# Side-chain requirements of a minibinder against an SMI1/KNR4 family protein

The target is a bacterial SMI1/KNR4 family protein, or possibly one domain of it. Its binding site spans strands, loops and helical segments, and mixes exposed rings with charges of both signs.

Target sequence: MIIPTAIKEILVHNHWDEFNFQMMQDSYIDKLRQSYSKFDYPLNESIISKIALFYNMKLELNQSDILYFDVKKIKKYRPEAMQKVALKLGVNKVIYLADIHPGYLIVWLDEQEQVWADYDNLVYYYGSDIFSGIQNIVSGNILETIKSVSNDER

Starting minibinder, 82 residues: SEEEIKKTEEEIEKVKLKIRLRKKKIVKVSKELEKALTGEDPEATLEDIEDDIEMIYENKIYIGKDKVILKELKEKLAELKS

Binder helix 1 initially lies along target Asp65, Gly103, Tyr104, Tyr119 and Asp120, while helix 2 meets Gln63, Lys76, His101 and Pro102. Each variant carries one mutation in the template, the best binder so far. All structures and binding effects come from computation rather than measurement.

## The Pro102–Gly103 loop

Lys25Tyr, in helix 1 of the starting design, is predicted to diminish binding. The lysine hydrogen-bonds to the backbone of target Gly103 and rests against Tyr119. A rigid ring may fit here less well than a flexible amine, although the variant cannot be placed reliably.

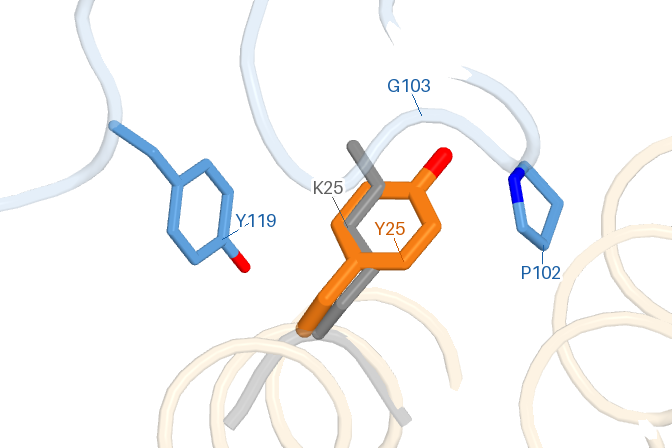
Lys25Tyr laid onto the template's pose, with the old side chain gray, the new one orange, and target Pro102, Gly103 and Tyr119 blue. Throughout, dashed lines are the polar contacts of just the one model drawn; the discussion ignores those that don't recur across predictions.

With Met55Trp, in helix 2, predicted binding is weaker. Methionine lies against target Pro102 and can bend to follow its ring. The indole may be too bulky, but its contacts remain uncertain.

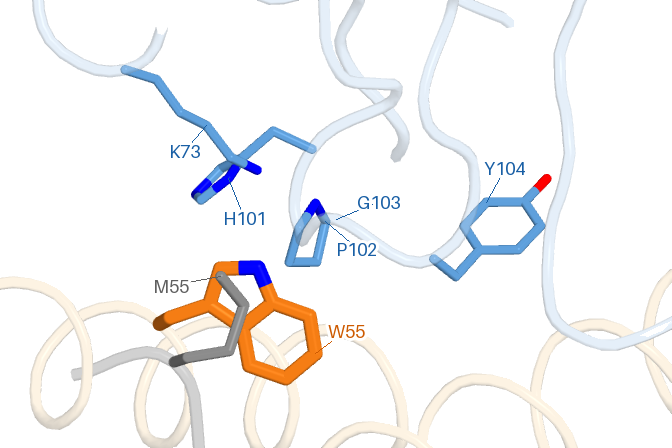
Met55Trp with target Lys73 and His101 through Tyr104.

## Helix 1 and the Asp65–Tyr104 surface

Lys18Glu weakens predicted binding. The lysine forms a salt bridge with target Asp65 and leans on Tyr104. No dependable pose emerges, but reversing the charge would be expected to turn attraction to Asp65 into repulsion.

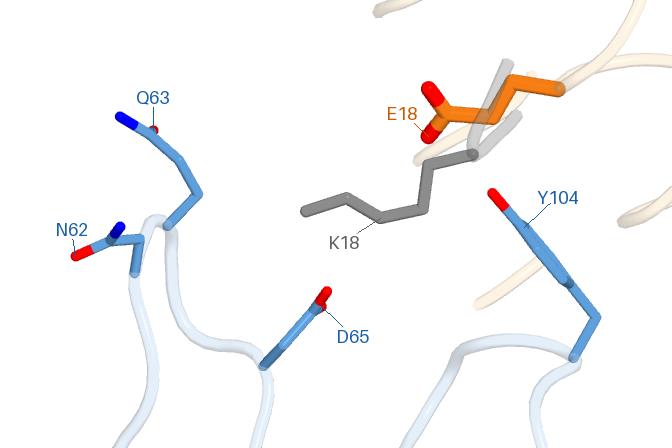
Lys18Glu with target Gln63, Asp65 and Tyr104.

Arg20Asp is predicted to diminish binding. This arginine has no consistent partner on the target, and the variant's placement is uncertain, so contacts do not explain the result.

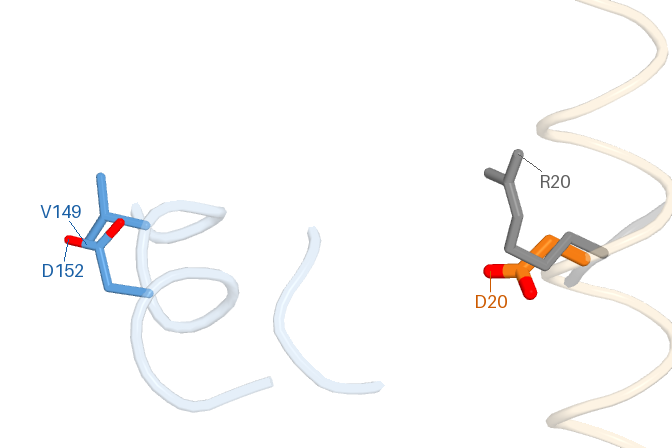
Arg20Asp with target Val149 and Asp152.

For Leu21Arg, predicted binding is much weaker. Leucine sits against target Tyr104 and Tyr119, offering a nonpolar surface to their rings. Burying a long, charged side chain here is probably costly, though no reliable model shows where it goes.

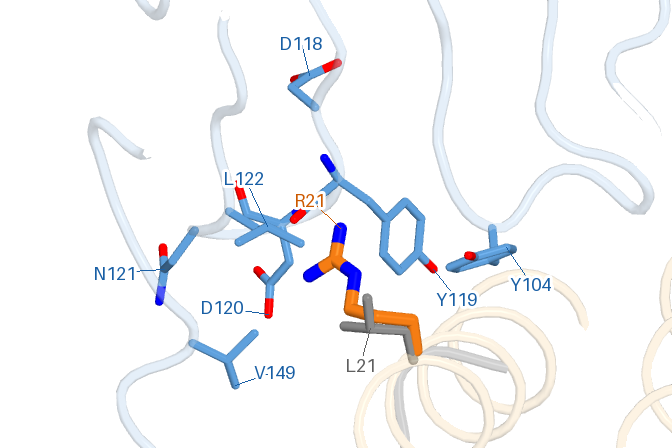
Leu21Arg laid onto the template's pose, with target Tyr104, Tyr119, Asp120 and Leu122.

Lys18Arg gives weaker predicted binding. Arginine keeps the charge that pairs with target Asp65, yet the complex is poorly defined. Taken with Lys18Glu, this suggests that lysine's slim shape beside target Tyr104 matters as well as its charge.

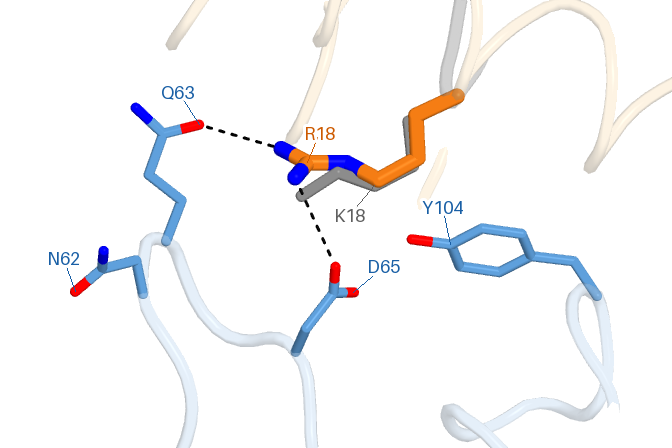
Lys18Arg with target Gln63, Asp65 and Tyr104.

Val15Thr is predicted to diminish binding. Valine only grazes target Gln63, and threonine adds a hydroxyl at similar size. With the variant's position unresolved, so slight a contact offers no clear explanation.

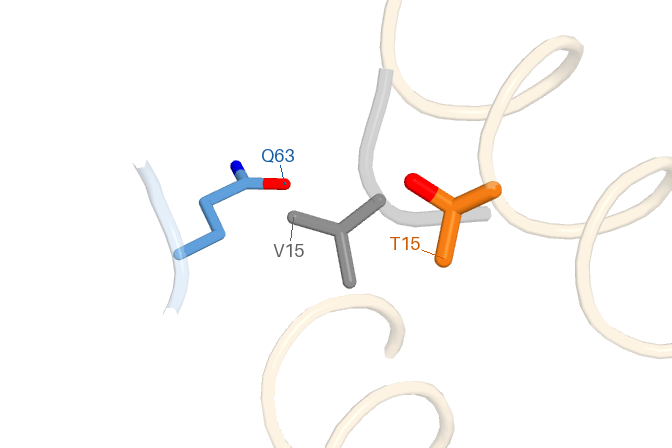
Val15Thr with target Gln63.

Lys16Asp leaves predicted binding essentially unchanged. Neither side chain engages the target consistently, which may be why the charge reversal is tolerated. The mutation is not retained.

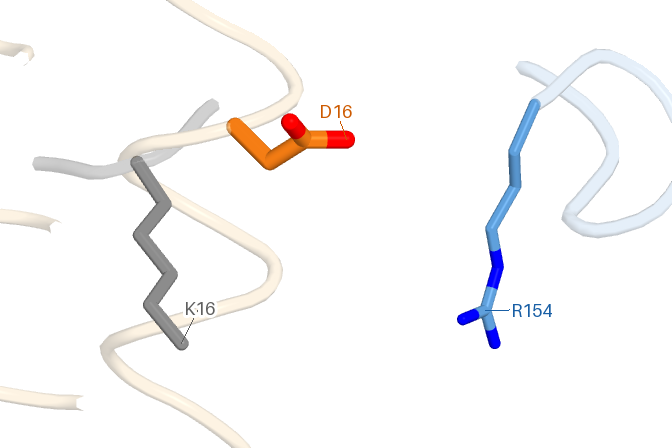
Lys16Asp with target Arg154.

## Pro102 and the charged flanks

Predicted binding is weaker with Met55Phe. Phenylalanine is nonpolar, like the methionine against target Pro102, but yields no trustworthy pose. Both aromatic replacements fare worse, suggesting that this contact favors a slender, flexible side chain.

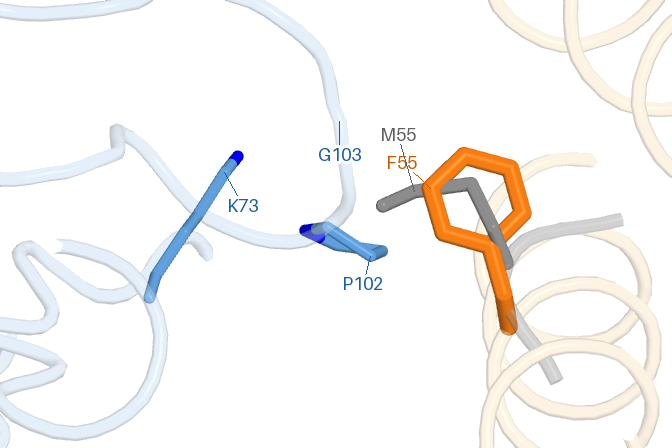
Met55Phe with target Lys73, Pro102 and Gly103.

Arg22Met, in helix 1, diminishes predicted binding. The arginine pairs with target Asp65 and lies along Tyr104. Methionine's contacts are undetermined, but it cannot form the salt bridge, a likely reason for the loss.

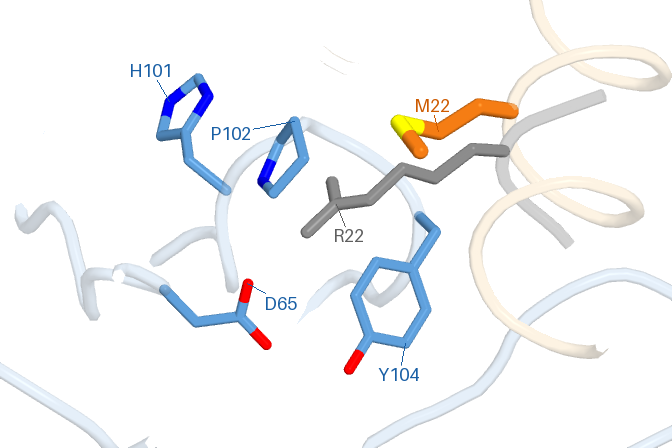
Arg22Met with target Asp65, His101, Pro102 and Tyr104.

Glu47Trp, in helix 2, is predicted to diminish binding sharply. It removes a salt bridge to target Lys76 and leaves the binding mode uncertain. The lost charge, the large ring in a polar setting, or both could be responsible.

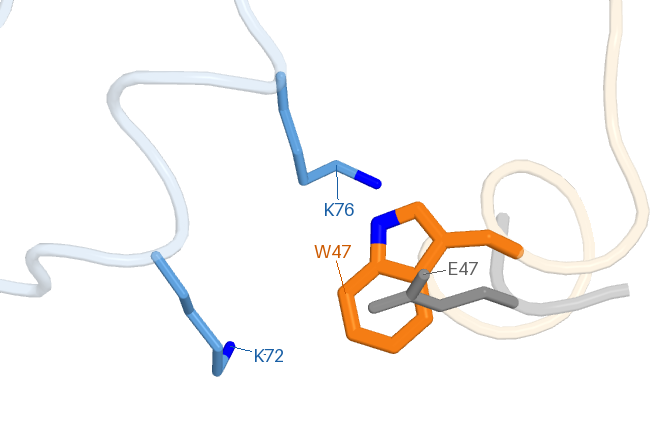
Glu47Trp with target Lys72 and Lys76.

## Helix 1 beside Tyr119

Lys28Asp is predicted to boost binding greatly. Whereas lysine only brushes target Tyr119, aspartate hydrogen-bonds to it. A short carboxylate suits a tyrosine hydroxyl, and may also ease the crowding of positive charge near binder Lys24 and Lys25.

Elsewhere, binder Lys24 settles against target Asp120. The hydrogen bond from the binder's Lys25 backbone to Tyr119 disappears, as does the salt bridge from binder Glu47 to target Lys76, so that bridge appears dispensable in this setting. This variant becomes the template.

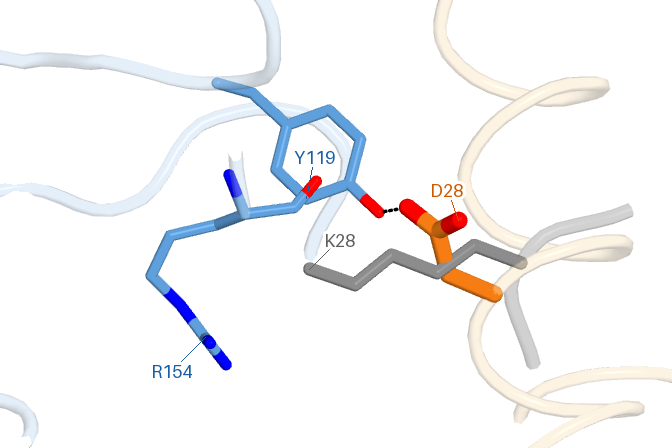
Lys28Asp with target Tyr119 and Arg154.

On the Asp28 template, Lys25Tyr makes predicted binding much weaker. Tyrosine preserves the contacts with target Gly103 and Tyr119, reaches Tyr104, and restores the backbone hydrogen bond to Tyr119. In helix 2, however, binder Glu58 and Tyr62 both lose hold of target His101. That disruption, perhaps with the loss of lysine's charge, seems to outweigh the added local contacts.

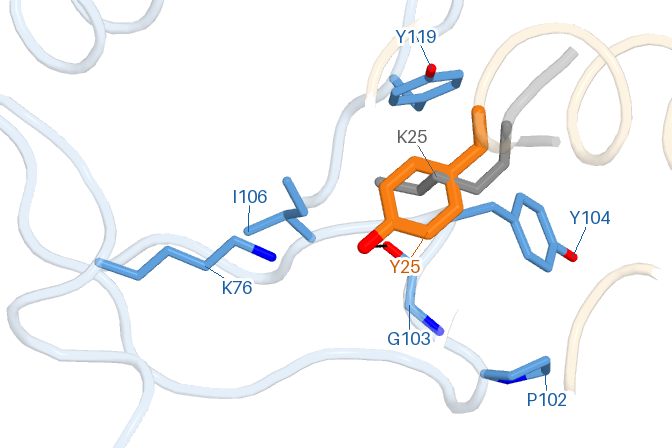
Lys25Tyr with target Gly103, Tyr104 and Tyr119.

## His101 and the target's C-terminal segment

Glu58Leu is predicted to diminish binding. Leucine still touches target Pro102 but cannot make glutamate's hydrogen bond to His101, and binder Tyr62 also parts from that histidine. Nonpolar contact alone appears insufficient here.

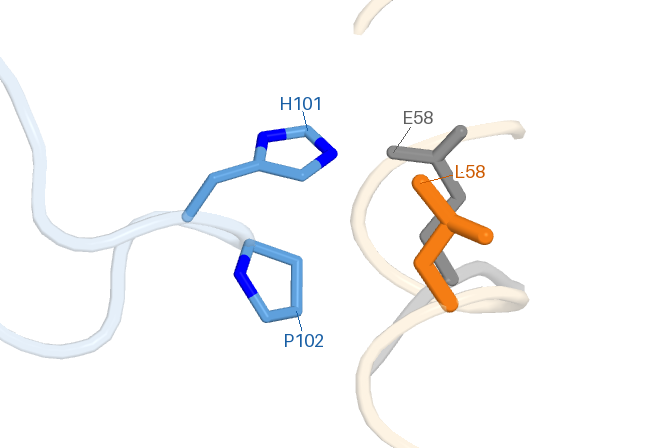
Glu58Leu with target His101 and Pro102.

With Arg20Tyr, in helix 1, predicted binding is stronger. Arginine has no lasting partner, whereas tyrosine nestles against target Val149, Glu153 and Arg154. Binder Leu17 also reaches Val149, and binder Glu13 engages Arg154 through a salt bridge and a backbone hydrogen bond. The ring plausibly offers a broad surface to the valine and the aliphatic parts of the charged residues, extending the interface to the target's C-terminus. Tyr20 joins Asp28 in the template.

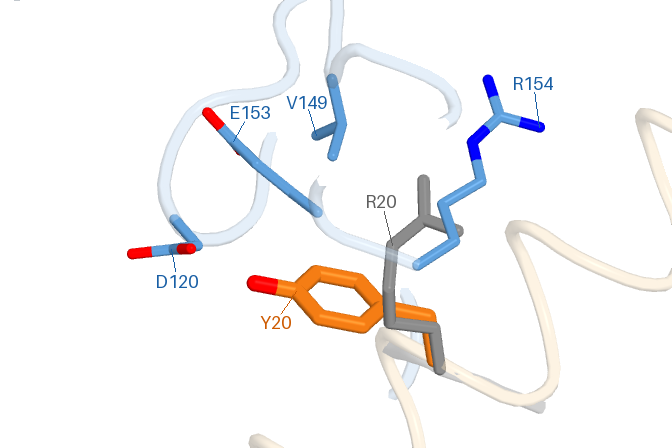
Arg20Tyr with target Val149, Glu153 and Arg154.

Glu58Trp greatly diminishes predicted binding. Like leucine, tryptophan keeps contact with target Pro102 but loses the hydrogen bond to His101. Binder Glu13 also loses its backbone hydrogen bond to target Arg154, and binder Leu21 separates from target Leu122, suggesting that the bulky ring shifts the binder more widely. An unfavorable approach of binder Asp66 to target Asp65 is relieved, apparently without making up for these losses.

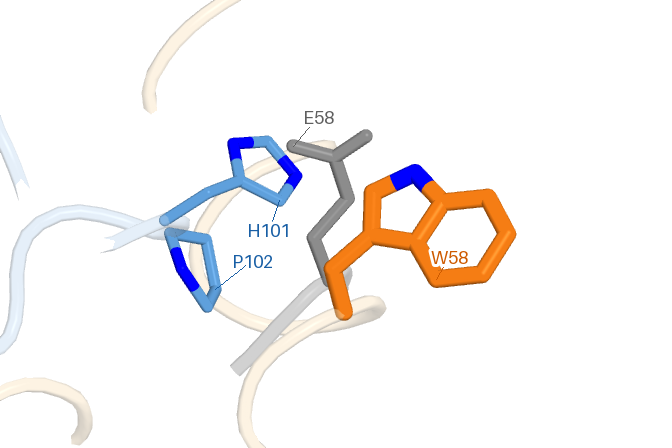
Glu58Trp with target His101 and Pro102.

## The complete interface

The best design carries Lys28Asp and Arg20Tyr. Its predicted binding is much stronger than that of the starting design, and its interface is modelled with confidence.

Final sequence: SEEEIKKTEEEIEKVKLKIYLRKKKIVDVSKELEKALTGEDPEATLEDIEDDIEMIYENKIYIGKDKVILKELKEKLAELKS

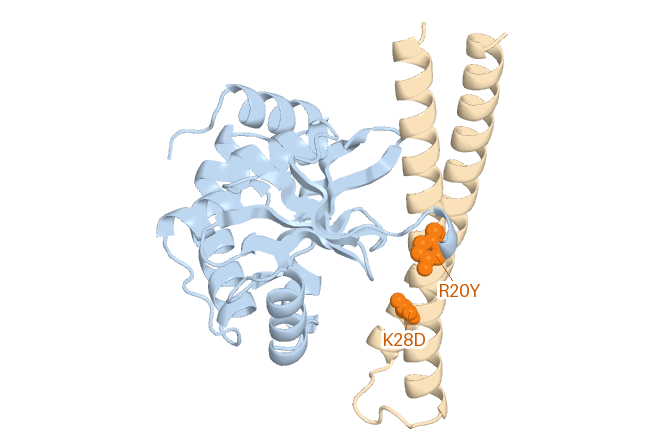
The final complex, with the target pale blue, the binder pale orange, and the Arg20Tyr and Lys28Asp side chains as orange spheres.

On binder helix 1, the predictions favor a nonpolar Leu21 against target Tyr104 and Leu122, surrounded by long, positive side chains. Binder Lys18 and Arg22 pair with target Asp65, Lys24 pairs with target Asp120, and Lys25 reaches the target's Gly103 backbone. They also favor a short hydrogen-bond acceptor at position 28 for target Tyr119, and a tyrosine at position 20 for the target's C-terminal segment.

On helix 2, they favor flexible Met55 against target Pro102 and polar Glu58 bonded to target His101, with binder Asn59 and Tyr62 along the same loop. Acidic side chains, Asp48 and Asp51 in the final binder, meet target Lys76.

The predictions argue against aromatic rings at binder positions 25 and 55, tryptophan at 47, arginine at 21, and giving up the polar contacts at 22 and 58. Aspartate at 20 and even the conservative Lys18Arg and Val15Thr are also disfavored. Both predicted gains arise where a binder residue with little or no target contact acquires a partner, while the established contact residues stay unmutated.